# Tuning a minibinder against lipoprotein LppJ

The target was the actinomycete lipoprotein LppJ: MDRLHASPAAAVEHPAHPVSDQQTEAEVVEQAKRLVAVAGLQQATAGYLLLSCKDRDSPPYQGVVYLNFALPAAHPDTSFAGIFEHIAATLAAHGWQQGRPPNHMFGKTLSKDGVTAVIYRDDDQPGVGVVRLYGQCRDTTDHRTDTTGWADVTAQIR

The starting design was a 64-residue minibinder: MFQVKRSKSGDLALVYDGPDKSKFLVLKKPSEEVYRRFEELARRGNDEAILRLYRIVRREQRRR

Backbone model:
């Protein structure tokens, strides 16, 4: 299986339209903000990082948002199918496209404007839902020597 | 396999992306010794030791 954000190998090596670090972040964080608003996610917190699109840490990169939210007032259990079906249906009604059936990884997969969201329940924290958002592999800036590797973007997505 | 990442403020994120699960675990400003310990464990691929150390450090931070 390719990575969760898998792209064709040629597109990963040579993106047709490279973008800046700022644009890379803006595209994913703005979609995270819209997702939170559209789906009505409560108590959302989020971290942003760049992830190499290759097997080794090397350009190009994609932006990734890891987002946690409070699930609706429900019992902490492992069966949240109805809650996530409702979230997926709400996003679909607002222009998100559901992933290819069947989605065998976990959770719900939806995409919009080149951003893919994977939505599931945290297996370690009852009552916590997770959204992982992946942007496109278009950031050709070399980040191998960065001293910082993630940022808190909670304020940007609330 | 976990990756260890540090924010500008010094907060640590432990990031795991697998085919059937993922984790994003945050520790607020751990010491340089703790940070380096996580880096060593990640270099060795010892994911269980990372989770054990994370739980210890998180518990200690909760007591502050």
């Amino acid at each position: 299986m390719d990575r969760l954000h898998a792209s064709p190998a040629a597109a990963v090596e040579h993106p047709a339209h490279p973008v800046s670090d700022q644009q890379t972040e803006a595209e994913v964080v703005e979609q995270a903000k819209r997702l939170v608003a559209v789906a009505g996610l409560q108590q959302a917190t989020a971290g942003y990082l760049l992830l190499s699109c290759k097997d080794r840490d090397s350009p190009p990169y994609q932006g990734v948002v890891y987002l946690n939210f409070a699930l609706p007032a429900a019992h902490p259990d492992t069966s949240f199918a109805g809650i996530f079906e409702h979230i997926a249906a709400t996003l679909a009604a607002h222009g998100w496209q559901q992933g290819r059936p069947p989605n065998h990884m976990f959770g719900k997969t939806l995409s919009k404007d080149g951003v893919t969201a994977v939505i599931y329940r945290d297996d370690d924290q009852p009552g916590v839902g997770v959204v992982r958002l992946y942007g496109q592999c278009r950031d050709t800036t070399d980040h191998r020597t960065d001293t910082t590797g993630w940022a808190d973007v909670t304020a940007q997505i609330r | 396999m976990f990756q260890v990442k540090r924010s500008k403020s010094g907060d640590l994120a432990l990031v795991y992306d697998g085919p059937d699960k993922s984790k994003f675990l945050v520790l607020k400003k751990p010491s340089e010794e703790v940070y380096r310990r996580f880096e060593e464990l990640a270099r060795r691929g010892n994911d269980e030791a990372i989770l054990r150390l994370y739980r210890i450090v998180r518990r200690e931070q909760r007591r502050r």

The site lay mostly on the target's strands, where L49 and Y66 offered a nonpolar surface beside Y120 and R132. Neighboring loops supplied W150 and an acidic run from D122 to D124. The starting binder met this surface with three strands.

All structures and changes in binding described here came from computation, with nothing measured at the bench. Each mutant was built on, and compared with, the best design up to that point, called the template.

## V15L

V15L, in the binder's second strand, was predicted to boost binding. Leucine lay against the target's L49 and Y66, as valine had, and its extra carbon probably filled this nonpolar patch better. The binder's K23 also gained a salt bridge to the target's D122. This mutant became the template.

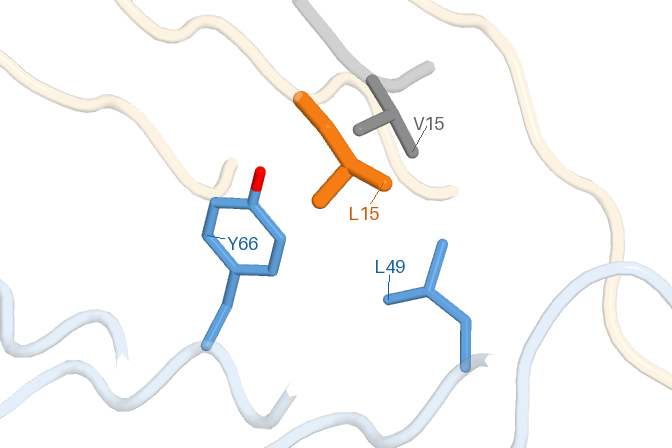
V15L beside the target's L49 and Y66, with the old side chain in gray, the new one in orange and target residues in blue. These views use one predicted model apiece and draw its polar contacts as dashes; the description keeps to bonds found in a majority of the models.

## Q3M and S7N

The calculation favored Q3M with S7N, both in the first strand. Glutamine had only grazed the target's L51, whereas methionine settled against it, a sensible nonpolar pairing. Asparagine kept serine's contact with the target's W150. Neither substitution was tested alone, so the credit could not be divided. Both joined V15L in the template.

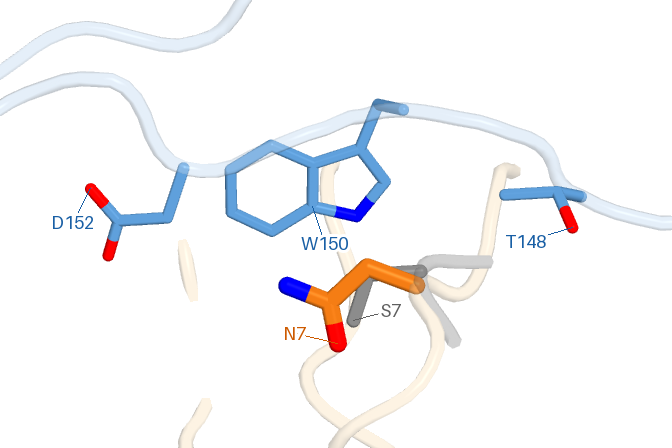
S7N with the target's T148, W150 and D152.

## F24L

F24L, in the third strand, was strongly disfavored by the calculation. Phenylalanine had touched the target's A46, G47, Y66, L67, N68 and W150, with backbone hydrogen bonds to N68 and Q125. Leucine retained only Y66. It was hydrophobic too, but apparently could not cover the same surface as a broad, flat ring.

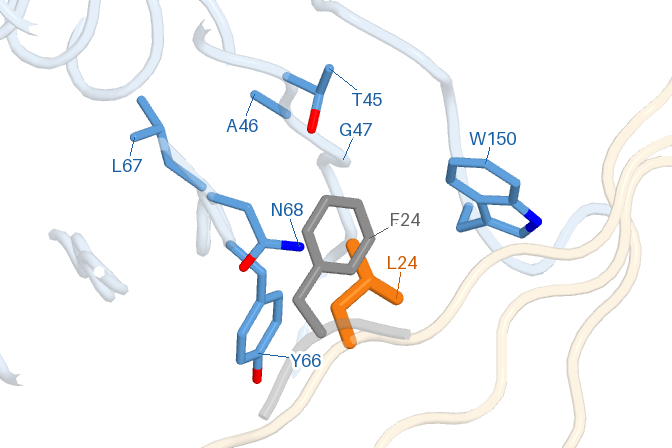
F24L amid the target's T45, A46, G47, Y66, L67, N68 and W150.

## R6K and F24M

Pairing R6K with F24M was predicted to diminish binding. In the first strand, K6 formed a backbone hydrogen bond with the target's G149, which arginine had merely brushed. Methionine preserved several of the ring's contacts but lost those to the target's L67, Q125 and W150. That shrinkage was a plausible cause, though R6K may have contributed.

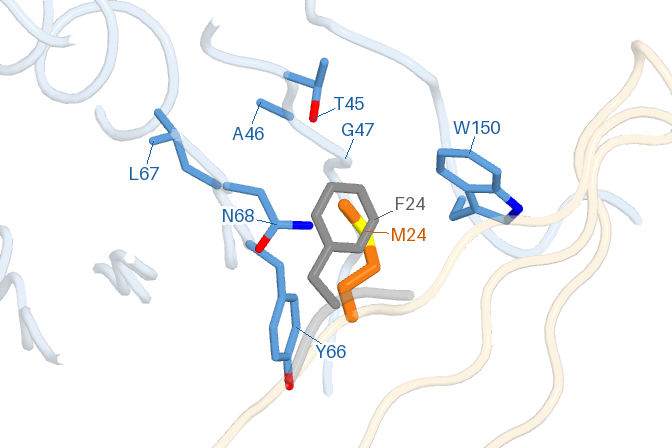
F24M amid the target's T45, A46, G47, Y66, L67, N68 and W150.

## D20L

Predicted binding fell sharply with D20L, in the loop between the second and third strands. Aspartate had rested against the target's F106, while leucine lay against the polar N103 and H104. The binder's F24 also lost the target's L67 and Q125. Aspartate often supports turns, so replacing it may have unsettled the adjoining strand.

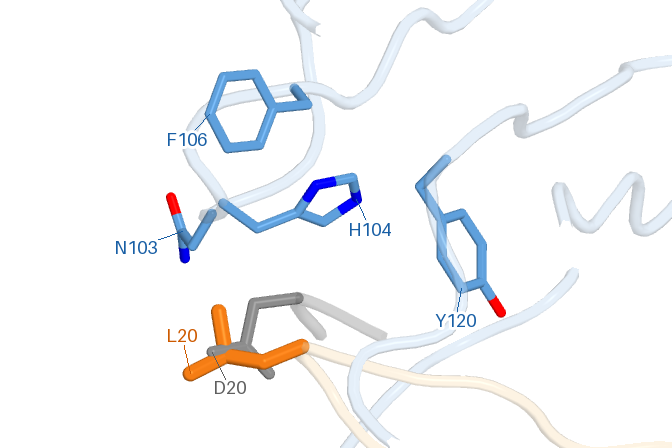
D20L near the target's N103, H104, F106 and Y120.

## D11Q and A13D

The calculation heavily disfavored D11Q with A13D, both in the second strand. D11 had made a backbone hydrogen bond to the target's W150, and A13 had nestled against that tryptophan. The mutant could not be placed reliably, so its contacts were unknown. Removing a negative charge near the target's D152 might have seemed helpful, but pressing a new one against W150 could have been costly.

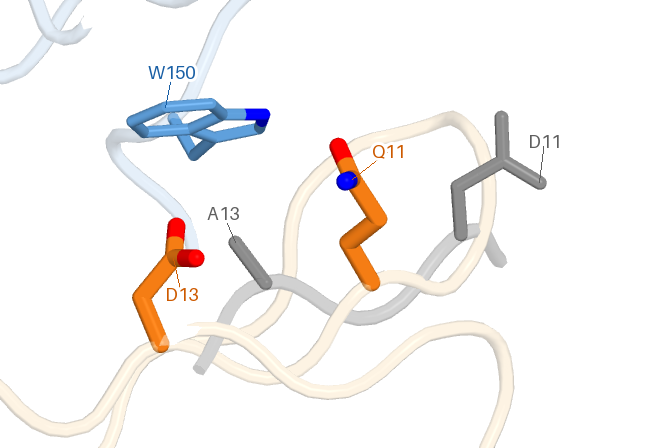
D11Q and A13D with the target's W150.

## K23R and F24V

K23R and F24V, neighbors in the third strand, were predicted to diminish binding greatly. The template's salt bridges from K23 to the target's D122 and D124, along with the F24 contacts, gave way to an uncertain binding mode. Since arginine kept the positive charge and even leucine had been a poor replacement for F24, the small valine was the likelier cause.

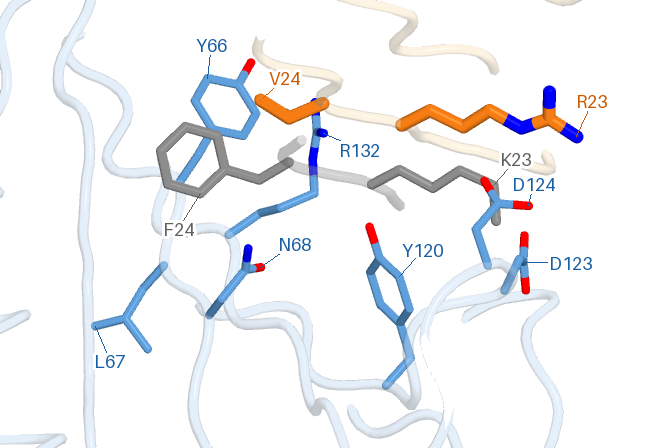
K23R and F24V with the target's Y66, L67, N68, Y120, D123, D124 and R132.

## K23T and R55M

K23T combined with R55M, in the second helix, was disfavored by the calculation. Threonine touched and hydrogen-bonded to the target's D122 but could not reproduce lysine's salt bridges. Methionine gave up arginine's bridge to the target's D124 and found no stable partner. Although the binder's K21 picked up D124, removing positive charge beside this acidic loop probably hurt.

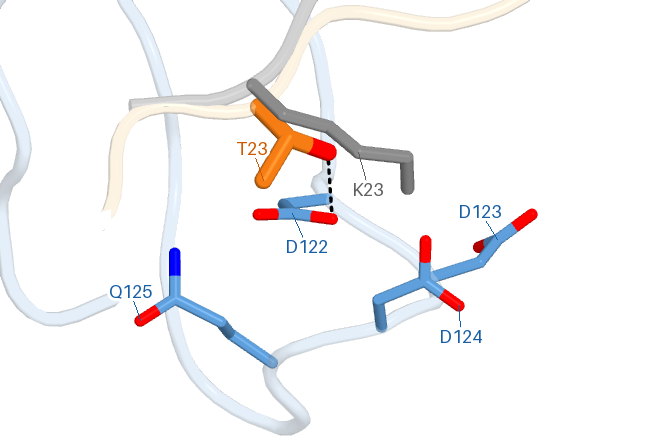
K23T beside the target's D122, D123, D124 and Q125.

## S22N

S22N, in the third strand, lowered predicted binding. Serine had simply leaned against the target's Y120. Asparagine touched both Y120 and R132 and hydrogen-bonded to each, so the contacts did not explain the decline. A richer set of hydrogen bonds was no guarantee of a better design.

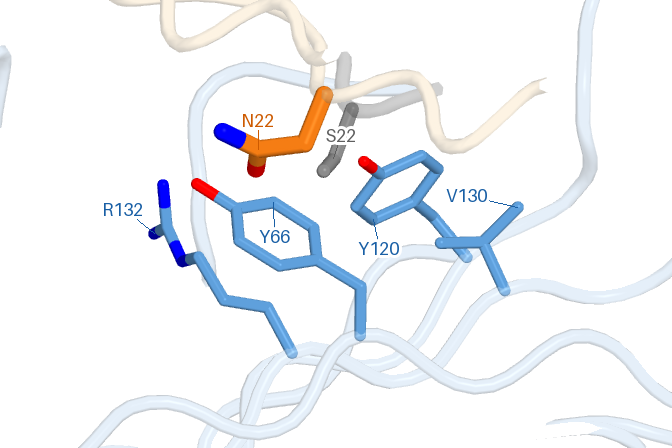
S22N with the target's Y66, Y120, V130 and R132.

## L12F and R55M

A large drop in binding was predicted for L12F with R55M. Position 12, in the second strand, hardly reached the target's W150 with either side chain. This time M55 lay against the target's D124 and Q125, still without a salt bridge. The binder's M3 lost the target's L51, while its K5 and D11 backbone let go of W150. The bulkier ring may have disturbed the sheet, but the two effects were not separated.

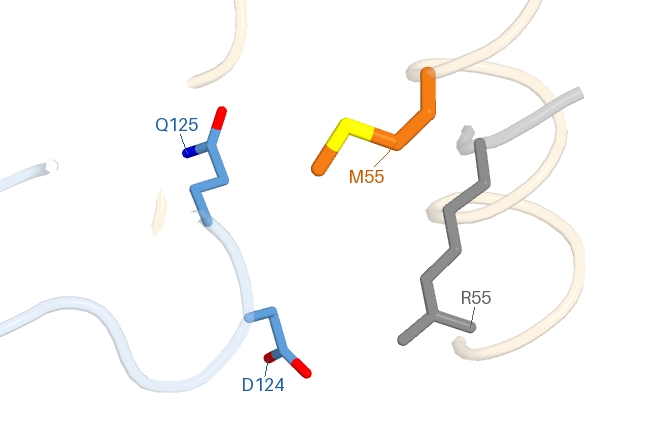
R55M beside the target's D124 and Q125.

## S22P and I50V

S22P with I50V left predicted binding about the same. Proline extended serine's contact with the target's Y120 to L4, Y66, F106 and R132, while position 50, in the second helix, had no lasting target contact before or after. The binder's M3 and K5 lost the target's L51 and W150, respectively, perhaps offsetting the gains. The template was retained.

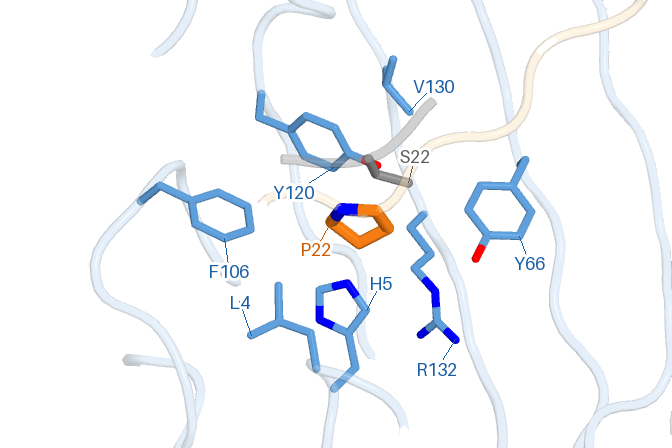
S22P among the target's L4, H5, Y66, F106, Y120, V130 and R132.

## F24L and R55A

The calculation strongly disfavored F24L with R55A. Leucine again reduced the ring's broad footprint to the target's Y66, and alanine could not replace the salt bridge to the target's D124. F24L alone had already caused a large decline, so this mutant said little about R55.

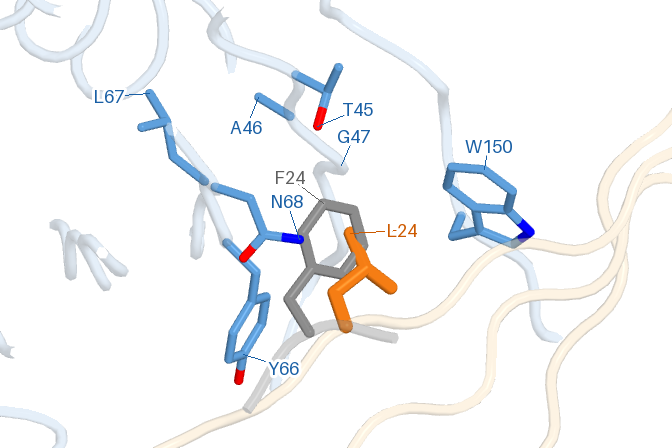
F24L with the target's T45, A46, G47, Y66, L67, N68 and W150.

## N7I

N7I, in the first strand, was predicted to diminish binding severely. Asparagine had lain against the target's W150, but with isoleucine no dependable arrangement of the complex emerged. Both serine and asparagine had been compatible with this spot, suggesting that it suited a small polar side chain better than a branched hydrophobic one, despite the aromatic neighbor.

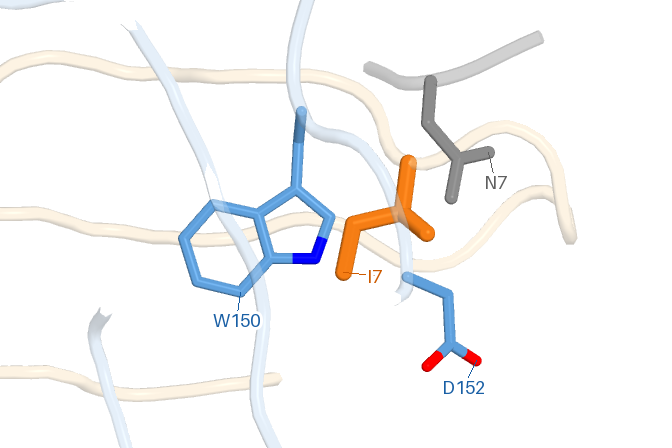
N7I near the target's W150 and D152.

## R6F

R6F was also strongly disfavored by the calculation. Arginine had only skimmed the target's T148, G149 and W150. Phenylalanine made a backbone hydrogen bond with G149, as lysine had, but its ring found no partner. Along the same strand, M3 lost the target's L51 and K5 lost its packing with W150, hinting that the strand had shifted.

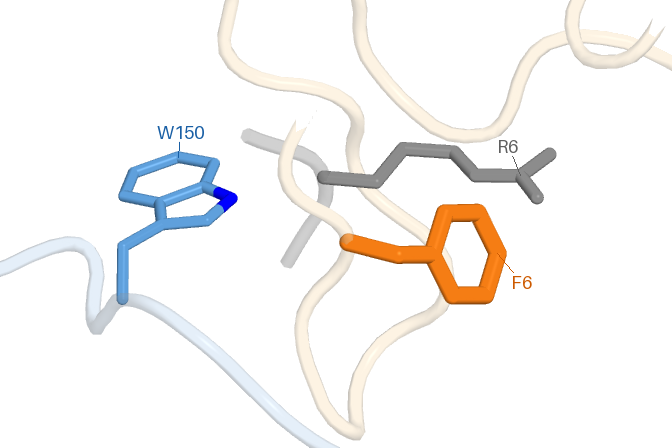
R6F with the target's W150.

## L25H

Predicted binding dropped steeply with L25H, in the third strand. Histidine exchanged leucine's packing against the target's Q125 for a hydrogen bond. Farther away, the binder's M3, K5 and S22 lost packing with the target's L51, W150 and Y120, respectively. Leucine may have helped hold the sheet in position, a role that a polar ring filled poorly.

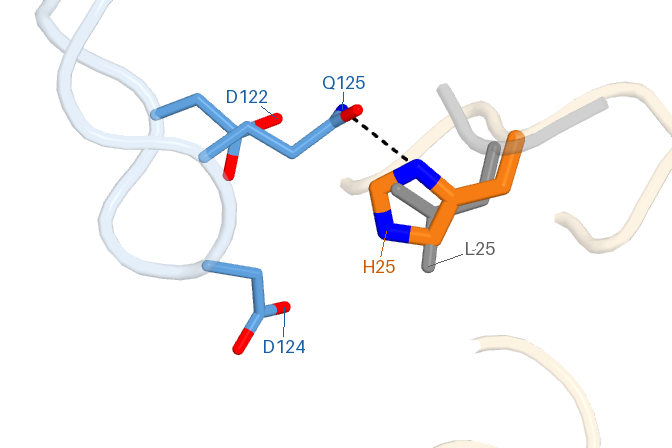
L25H beside the target's D122, D124 and Q125.

## Y16P and L25F

Y16P with L25F was predicted to diminish binding greatly. The binder adopted a different pose, with P16 against the target's L51, whereas tyrosine had just grazed Y66. F25 did not maintain leucine's contact with the target's Q125. Proline lacks a backbone NH and may have disrupted the second strand, though phenylalanine could also have been responsible.

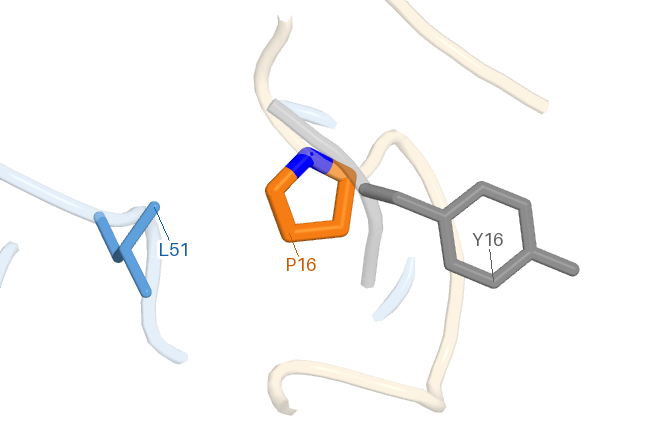
Y16P with the target's L51, with the old binder laid onto the new pose.

## M1L

The calculation disfavored M1L, at the binder's N-terminus. Neither residue held a consistent contact with the target. The binder's F24 lost its backbone hydrogen bond to the target's Q125, but the contacts gave no clear reason for that link or for the decline.

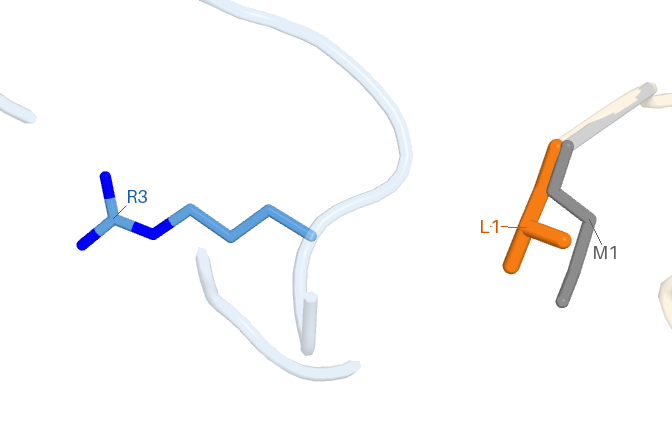
M1L with the target's R3.

## The final design

The best design overall carried Q3M, S7N and V15L: MFMVKRNKSGDLALLYDGPDKSKFLVLKKPSEEVYRRFEELARRGNDEAILRLYRIVRREQRRR

It was predicted to bind far better than the starting design, and its interface was modelled with confidence.

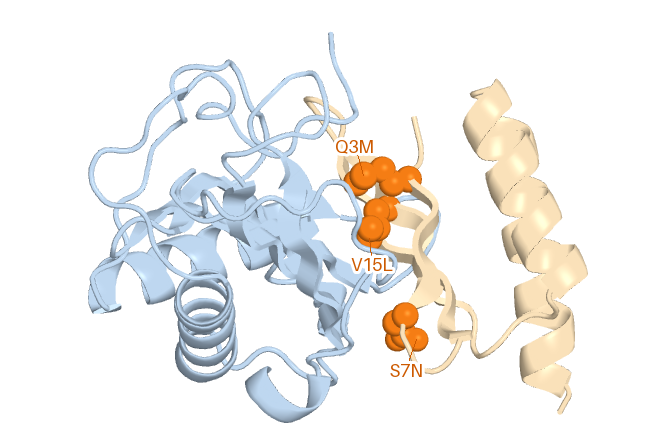
The whole final complex, with the target in pale blue, the binder in pale orange and the side chains that differ from the start as orange spheres.

## What LppJ wants from a binder

The predictions favored a sheet anchored by phenylalanine at binder position 24, reaching across the target's A46, G47, Y66, L67, N68 and W150. Every mutant that removed this ring fared worse. Leucine was preferred to valine at position 15, against the target's L49 and Y66, and methionine at position 3, beside the target's L51, helped as part of a pair with N7.

Around the target's W150, the favored design kept a small polar residue at position 7, alanine at 13 and valine at 26, with backbone hydrogen bonds from K5 and D11. It also matched charges, setting D17 against the target's R132, and K23 and R55 against the acidic D122 to D124 loop. D17 and V26 were never varied, and A13, K23 and R55 were changed only in pairs, so these preferences were less certain.

The predictions argued for keeping the binder's D20 and L25, and against isoleucine at 7, phenylalanine at 6, asparagine at 22 or leucine at 1. Added hydrophobicity was favored only in designs where it met a nonpolar patch on the target, and new hydrogen bonds alone did not promise better predicted binding.